The target is the damage-inducible protein DinB from Pseudomonadota, or possibly one domain of it. The site is a mostly helical surface with adjoining loops, where small hydrophobic residues lie among charged ones.

Target sequence: MGDLSHPALSGAKGRKMSLPDLFPSLFRYKAWADEELHALAAALDGDAHPDKRHLAIRILNHIHVVDRIFAGNLTGRPHGYAGTNTPGTPEAAELLAAVRETDAWYIGYASGLSEAELAEDLDFTFTDGGHGRMSRAEMLMQVITHGGYHRGAVGRILAECGLQPPRDIYTRFLHDSEPSRRAAG

Starting minibinder sequence: MSAAEFMKRFFEKVKPIIEENGLNYRLVVQKKSALLMLKAKSLDNVEKQMKGLEEIKKIFEEEAEKYGMKIVLASVYQTAFGPLANFIVEK

Predicted starting complex, target first:
Amino acid sequence: MGDLSHPALSGAKGRKMSLPDLFPSLFRYKAWADEELHALAAALDGDAHPDKRHLAIRILNHIHVVDRIFAGNLTGRPHGYAGTNTPGTPEAAELLAAVRETDAWYIGYASGLSEAELAEDLDFTFTDGGHGRMSRAEMLMQVITHGGYHRGAVGRILAECGLQPPRDIYTRFLHDSEPSRRAAG
Amino acid sequence: MSAAEFMKRFFEKVKPIIEENGLNYRLVVQKKSALLMLKAKSLDNVEKQMKGLEEIKKIFEEEAEKYGMKIVLASVYQTAFGPLANFIVEK
């Protein structure tokens, strides 16, 4: 997949970030953070740390399920989940592939939104049946903040297993991925 | 050969390709598994970097088969933030 026109590659123009540009940037950051974290979780020694490896994969799956739920709520399409977890635990590589597809979807979705669309309130139903009403921007922020919260928990699990957790920091993402925009003048 | 020994040997074999293609790396070795992560340093030559990563993947698969390692992940992927690869073996 040698797509050189990927939104992240085209976004290095050295201009100030507007509010609509912030969401695609945040989802590129989430995708970046997901890649390293999933690789480390998949590499955990299942003989040495079976319970911790299992828990790490369960938490990563939970992030993914919530991401899919909100994608359905954002588009008004059914997502098919009865709750925020699944009975089974996916294989780590299969989960990563699904996460990659969903992260790419969010980057594209966010990149296509106008300021007016970001401000639009949406009604949806939580998986427990409760009514929700949030702006599209608030729903996207929920996906971002929820993901960050749980990635932190997985990072802690990795540390307990003797692996250095990722440097999951938005400023590092920005300076690594957009160096021309960050260079001193 | 342990997973750690395998990955260290593999890393040394592909290190010239890593350097030639401007890739950052992280090597993580554990008792029964090992991971090599590769990421582009910059977006200046994505096509060349992807080709270099695919060359490294071919070497990984050949070497893992030769030494009887279980491949957990052999992924080359062009992400929103550039080319990357992850190689994981177990013994």

All structures and binding outcomes here come from computation, not measurement. Each round makes substitutions in the reference, meaning the best binder so far. Residues belong to the binder unless identified as the target's.

Q: How would you characterise the binding outcome of Q78Y with L84R?

A: Predicted binding is greatly impaired. In the reference, Q78 on strand 3 touches target D3, and L84 on strand 4 rests against target E35. The variant has no reliable placement on the target, and neither substitution can be blamed alone.

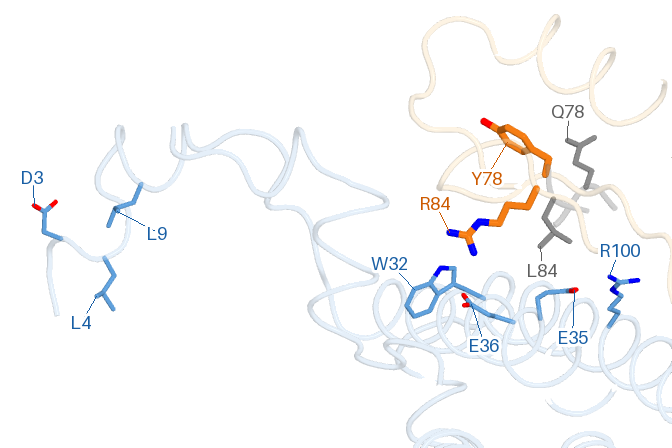
Q78Y and L84R, with old side chains gray, new ones orange, and target residues including D3, W32 and E35 blue. Here and below, any dashes link polar atoms that lie close in one sampled model; the text counts only contacts that most of the models share.

Q: What is your verdict on R26K, Q30V, L73N and Y77Q together: a help, a hindrance, or neither?

A: A major hindrance, by prediction. R26 normally forms a salt bridge with target E36, loop residue Q30 hydrogen-bonds to the target backbone at A43 and D45, L73 grazes target A93 and L96, and Y77 lies against target R100. Valine cannot make glutamine's side-chain hydrogen bonds, which may contribute, but no dependable bound arrangement emerges to inspect.

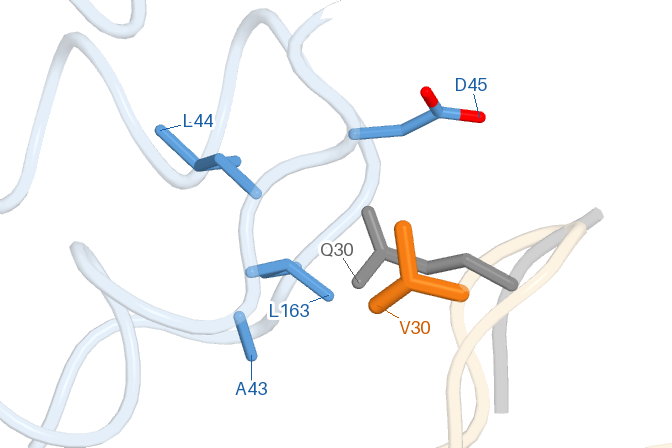
Q30V beside target A43, L44, D45 and L163.

Q: Is it true that R26T with L35R would leave binding unaffected?

A: No, modelled binding drops sharply, and the binder finds no convincing position. L35 on strand 2 normally covers target A39, L40 and A43. A charged arginine probably suits this hydrophobic patch poorly, while threonine on strand 1 cannot replace the salt bridge from R26 to target E36.

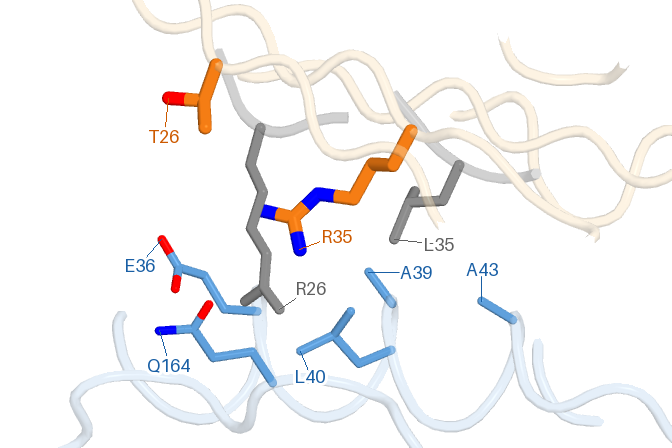
L35R and R26T with target E36, A39, L40, A43 and Q164.

Q: Is the A80V variant worth synthesizing for tighter binding?

A: Probably not; predicted binding looks unchanged. Alanine and valine both touch target R28 from this loop position, so the extra bulk appears to add little. A80 stays.

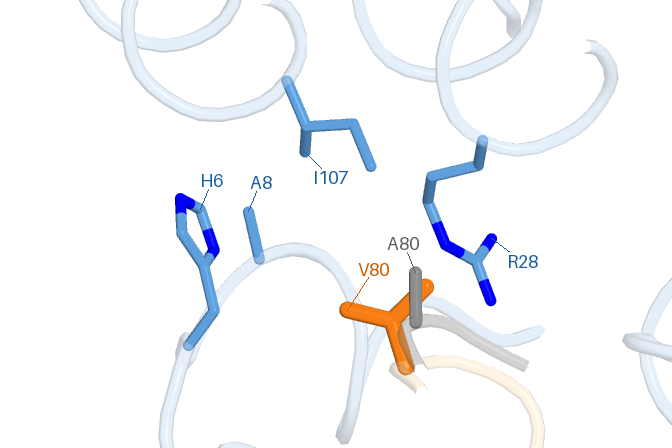
A80V near target H6, A8, R28 and I107.

Q: Does E47A with A80L help or hurt?

A: It is predicted to hurt badly. Position 47 on helix 2 has no lasting target contact before or after. L80 still meets target R28 and also reaches target M1 and I107, so the contacts do not explain the loss.

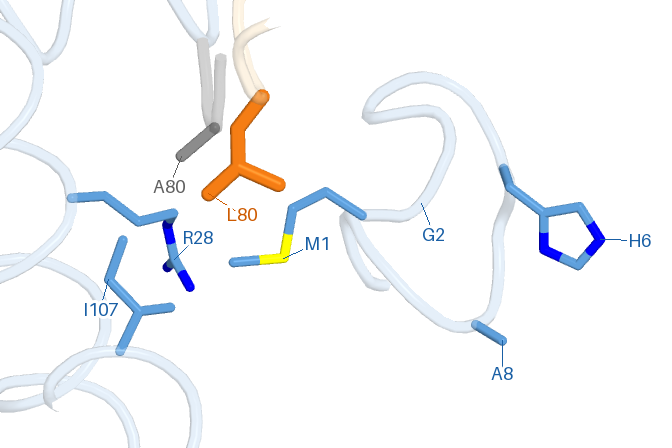
A80L among target residues including M1, R28 and I107.

Q: Could you help me understand how R26K, K39M, F81V and N86Y together affect recognition of the target?

A: Computed recognition suffers greatly. Positions 26 and 39 both lose their salt bridges to target E36. In the loop, V81 gives up target A31 and reaches target D176 and S177, while Y86 spreads across target E35, E36 and A39. The binder shifts, and L35 leaves target A39 and L40. Lost charge pairing and hydrophobic cover are both plausible causes.

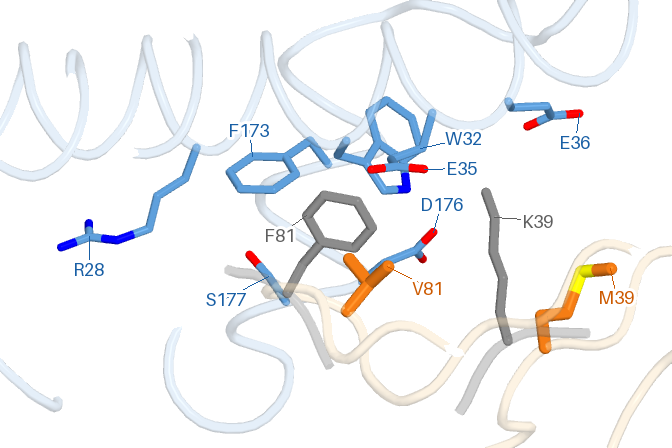
F81V and K39M with target residues including W32, E36 and F173.

Q: How would you characterise the binding outcome of Y77E?

A: Predicted binding improves. Tyrosine on strand 3 lies against target R100; glutamate preserves that contact and adds a salt bridge. The complementary charge probably explains the gain, and Y77E enters the reference.

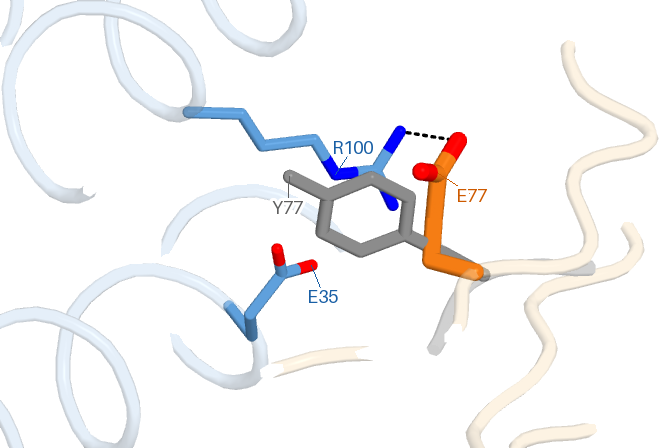
Y77E beside target E35 and R100.

Q: Could you give your verdict on F81Y: a help, a hindrance, or neither?

A: A predicted hindrance. F81 touches target A31, W32 and E35. Tyrosine trades target E35 for F173 and hydrogen-bonds to the backbone of target A31. That bond may not repay the cost of removing water from the hydroxyl in this arrangement. The reference keeps F81.

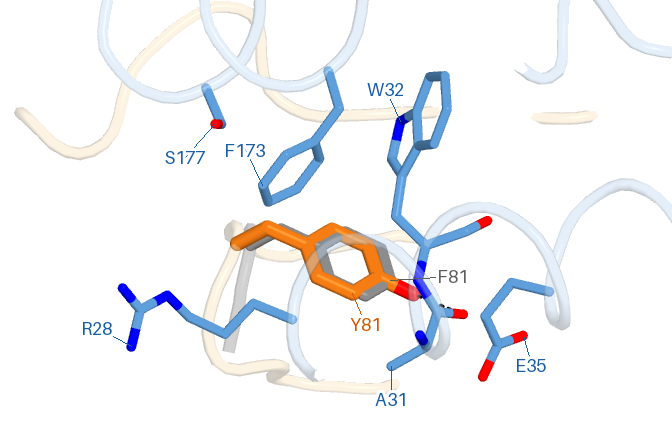
F81Y with target residues including A31, W32, E35 and F173.

Q: Is it true that F81Y with N86F would leave binding unaffected?

A: No, binding is expected to rise. On strand 4, N86 touches only target A39, whereas F86 also reaches target E35. Y81 now sits against target W32 and F173, leaving target A31 and E35. Since F81Y alone is unfavorable, the gain points to N86F, at least alongside Y81; its ring probably covers the helix better. Both substitutions are carried forward.

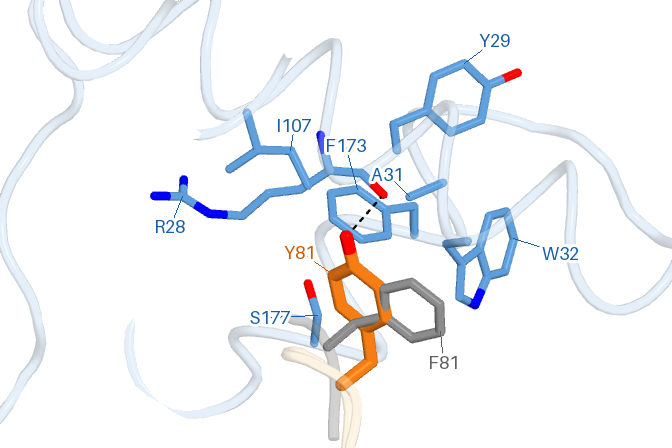
F81Y with target residues including R28, W32 and F173.

Q: Is a variant with R26K, E77Y, Y81W and E90K worth synthesizing for tighter binding?

A: Yes, likely worth it, as computed binding improves. K26 forms a salt bridge with target E36, replacing arginine's contacts with target L40 and Q164. W81 lies across target A31, W32 and E35, and V28 gains target L40. Y77 gives up the salt bridge to target R100 but stays against it, and position 90 has no persistent contact either way. All four enter the reference, with no separate credit possible.

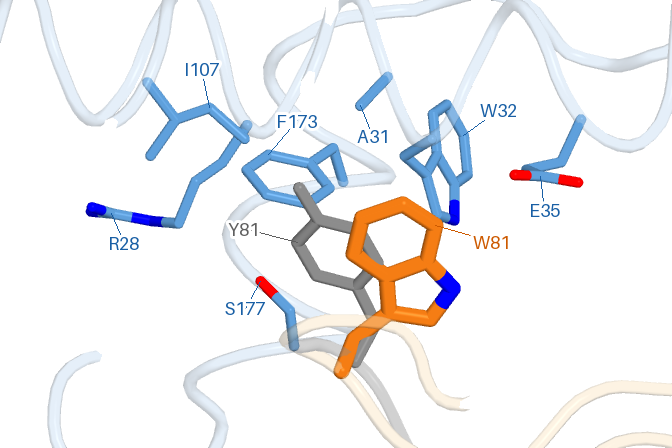
Y81W with target residues including A31, W32 and E35.

Q: Does combining M37L, E65K, Y77F and W81T help or hurt?

A: It hurts predicted binding severely. L37 on strand 2 keeps target E36 but loses target L40, and T81 exchanges target A31 and E35 for F173 and S177. F77 still meets target R100, and position 65 on helix 2 remains outside the interface. As the binder shifts, V28 and L35 also lose contacts, suggesting poorer cover of the hydrophobic patch.

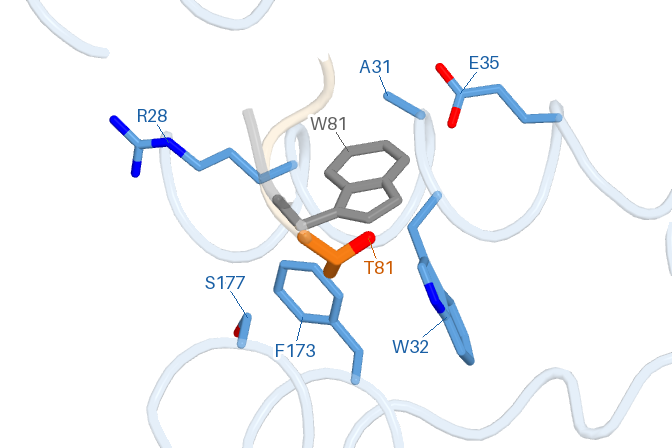
W81T with target residues including W32, F173 and S177.

Q: I wonder what K39H with S75F does to recognition of the target?

A: Modelled recognition suffers heavily, with no trustworthy bound structure. K39 on strand 2 normally pairs with target E36, and S75 on strand 3 hydrogen-bonds to target R100. Histidine is mostly neutral, and bulky phenylalanine lacks a hydroxyl, so both polar links are probably lost.

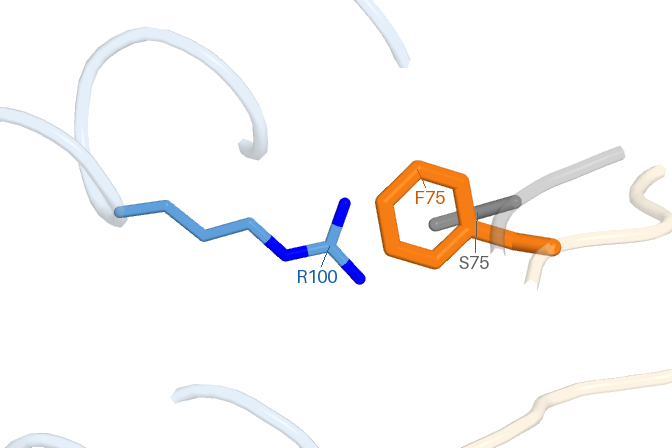
S75F beside target R100.

Q: How would you characterise the outcome of Q30N, L84M, F86A and I88L?

A: Binding is predicted to be much weaker. N30 retains the hydrogen bond to target A43 but loses that to target D45. F86 spans target E35, A39 and L96, whereas alanine only brushes target A39. M84 and L88 keep their predecessors' partners, making the shortened side chains at 30 and 86 the likelier causes.

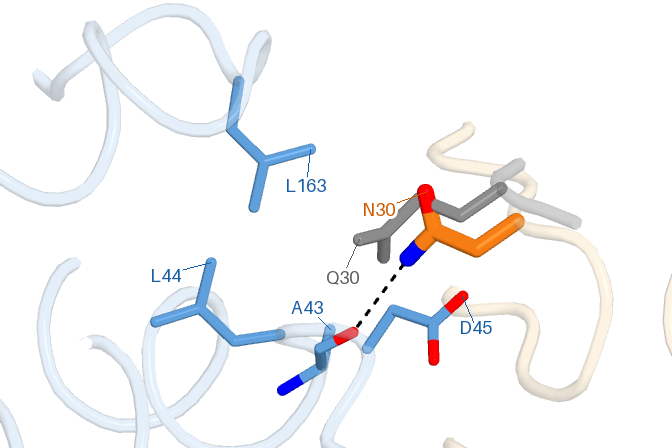
Q30N beside target A43, L44, D45 and L163.

Q: What is your verdict on M37R, L73H, W81K and L84N: a help, a hindrance, or neither?

A: A large hindrance to computed binding. The binder sits differently, with R37 forming a salt bridge to target E36, and position 73 moving from target A93 and L96 to A39. K81 and N84 make no sustained contact, so losing the nonpolar cover around target W32 and E35 may outweigh the new charge pair.

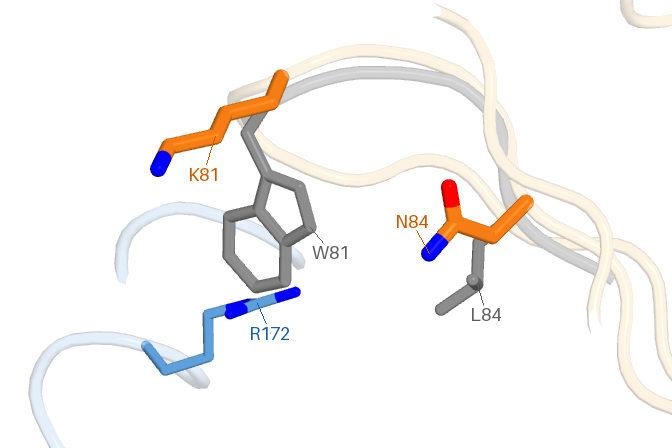
W81K and L84N with target R172, the old binder overlaid on the new pose.

Q: Is it true that Q30N with S75E would leave binding unaffected?

A: No, predicted binding falls steeply, and the binder shifts. N30 touches target D45 but makes neither of glutamine's hydrogen bonds. E75 scarcely reaches target R100, to which serine hydrogen-bonds. An opposite charge nearby is apparently not enough without suitable geometry, though either substitution could drive the loss.

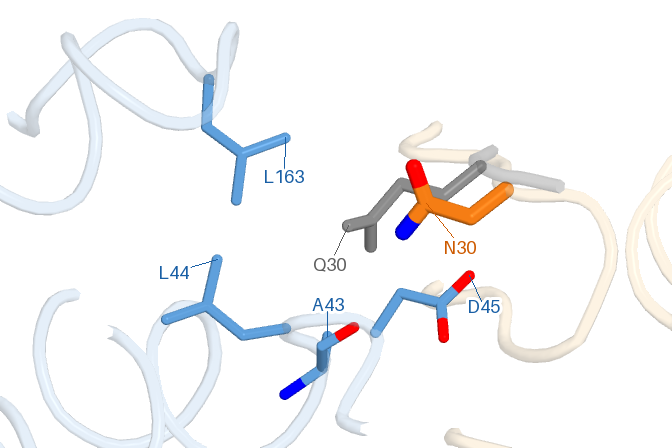
Q30N with target A43, L44, D45 and L163.

Q: Is a variant with S33A, Y77R, W81S and K90E worth synthesizing for tighter binding?

A: Probably not; modelled binding is about the same. A33 loses serine's hydrogen bond to target A43. R77 forms a salt bridge with target E35 but sits near the like-charged target R100. In a shifted pose, S81 meets target D176 and S177 instead of A31, W32 and E35, and E90 skims target R53. Gains and losses may cancel, and the reference stands.

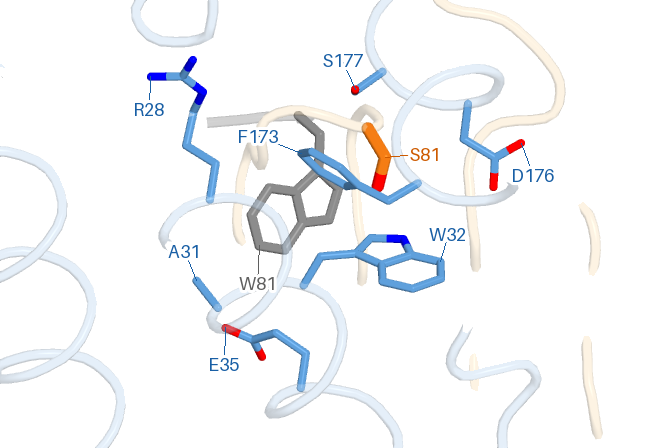
W81S with target residues including W32, D176 and S177.

The best design overall comes from round ten and is predicted to bind far better than the start, with a confidently modelled interface. It carries R26K, F81W, N86F and E90K, with position 77 back at tyrosine.

Final sequence: MSAAEFMKRFFEKVKPIIEENGLNYKLVVQKKSALLMLKAKSLDNVEKQMKGLEEIKKIFEEEAEKYGMKIVLASVYQTAWGPLAFFIVKK

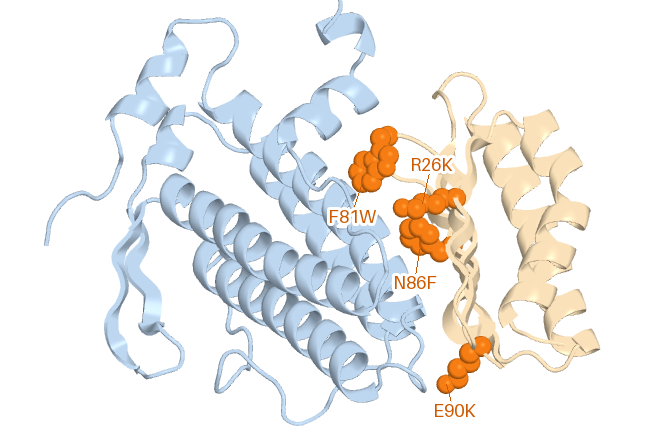
The final complex, with the target pale blue, the binder pale orange, and side chains that differ from the start as orange spheres.

The predictions favor a sheet that lays nonpolar side chains across the target's helices. V28, L35, M37, V72 and I88 cover target A39, L40, A42 and A43, while L73, L84 and an aromatic F86 extend that cover toward target E35 and L96. Tryptophan at 81 fits beside target W32, although serine is tolerated in one shifted combination.

Around this core, they favor positive charges at 26 and 39 for target E36, K32 for target D47, glutamine at 30 to reach the target backbone, and a small hydrogen-bonding serine at 75 for target R100. At 77, the best design has tyrosine, but glutamate does better in the only isolated comparison.

They disfavor variants that put charge at 35, shorten 30, strip the ring from 86, make 84 polar, enlarge 75 or neutralise 39, and extra bulk at 80 brings no predicted benefit. Most of these warnings come from combined substitutions, so the share of each remains an inference.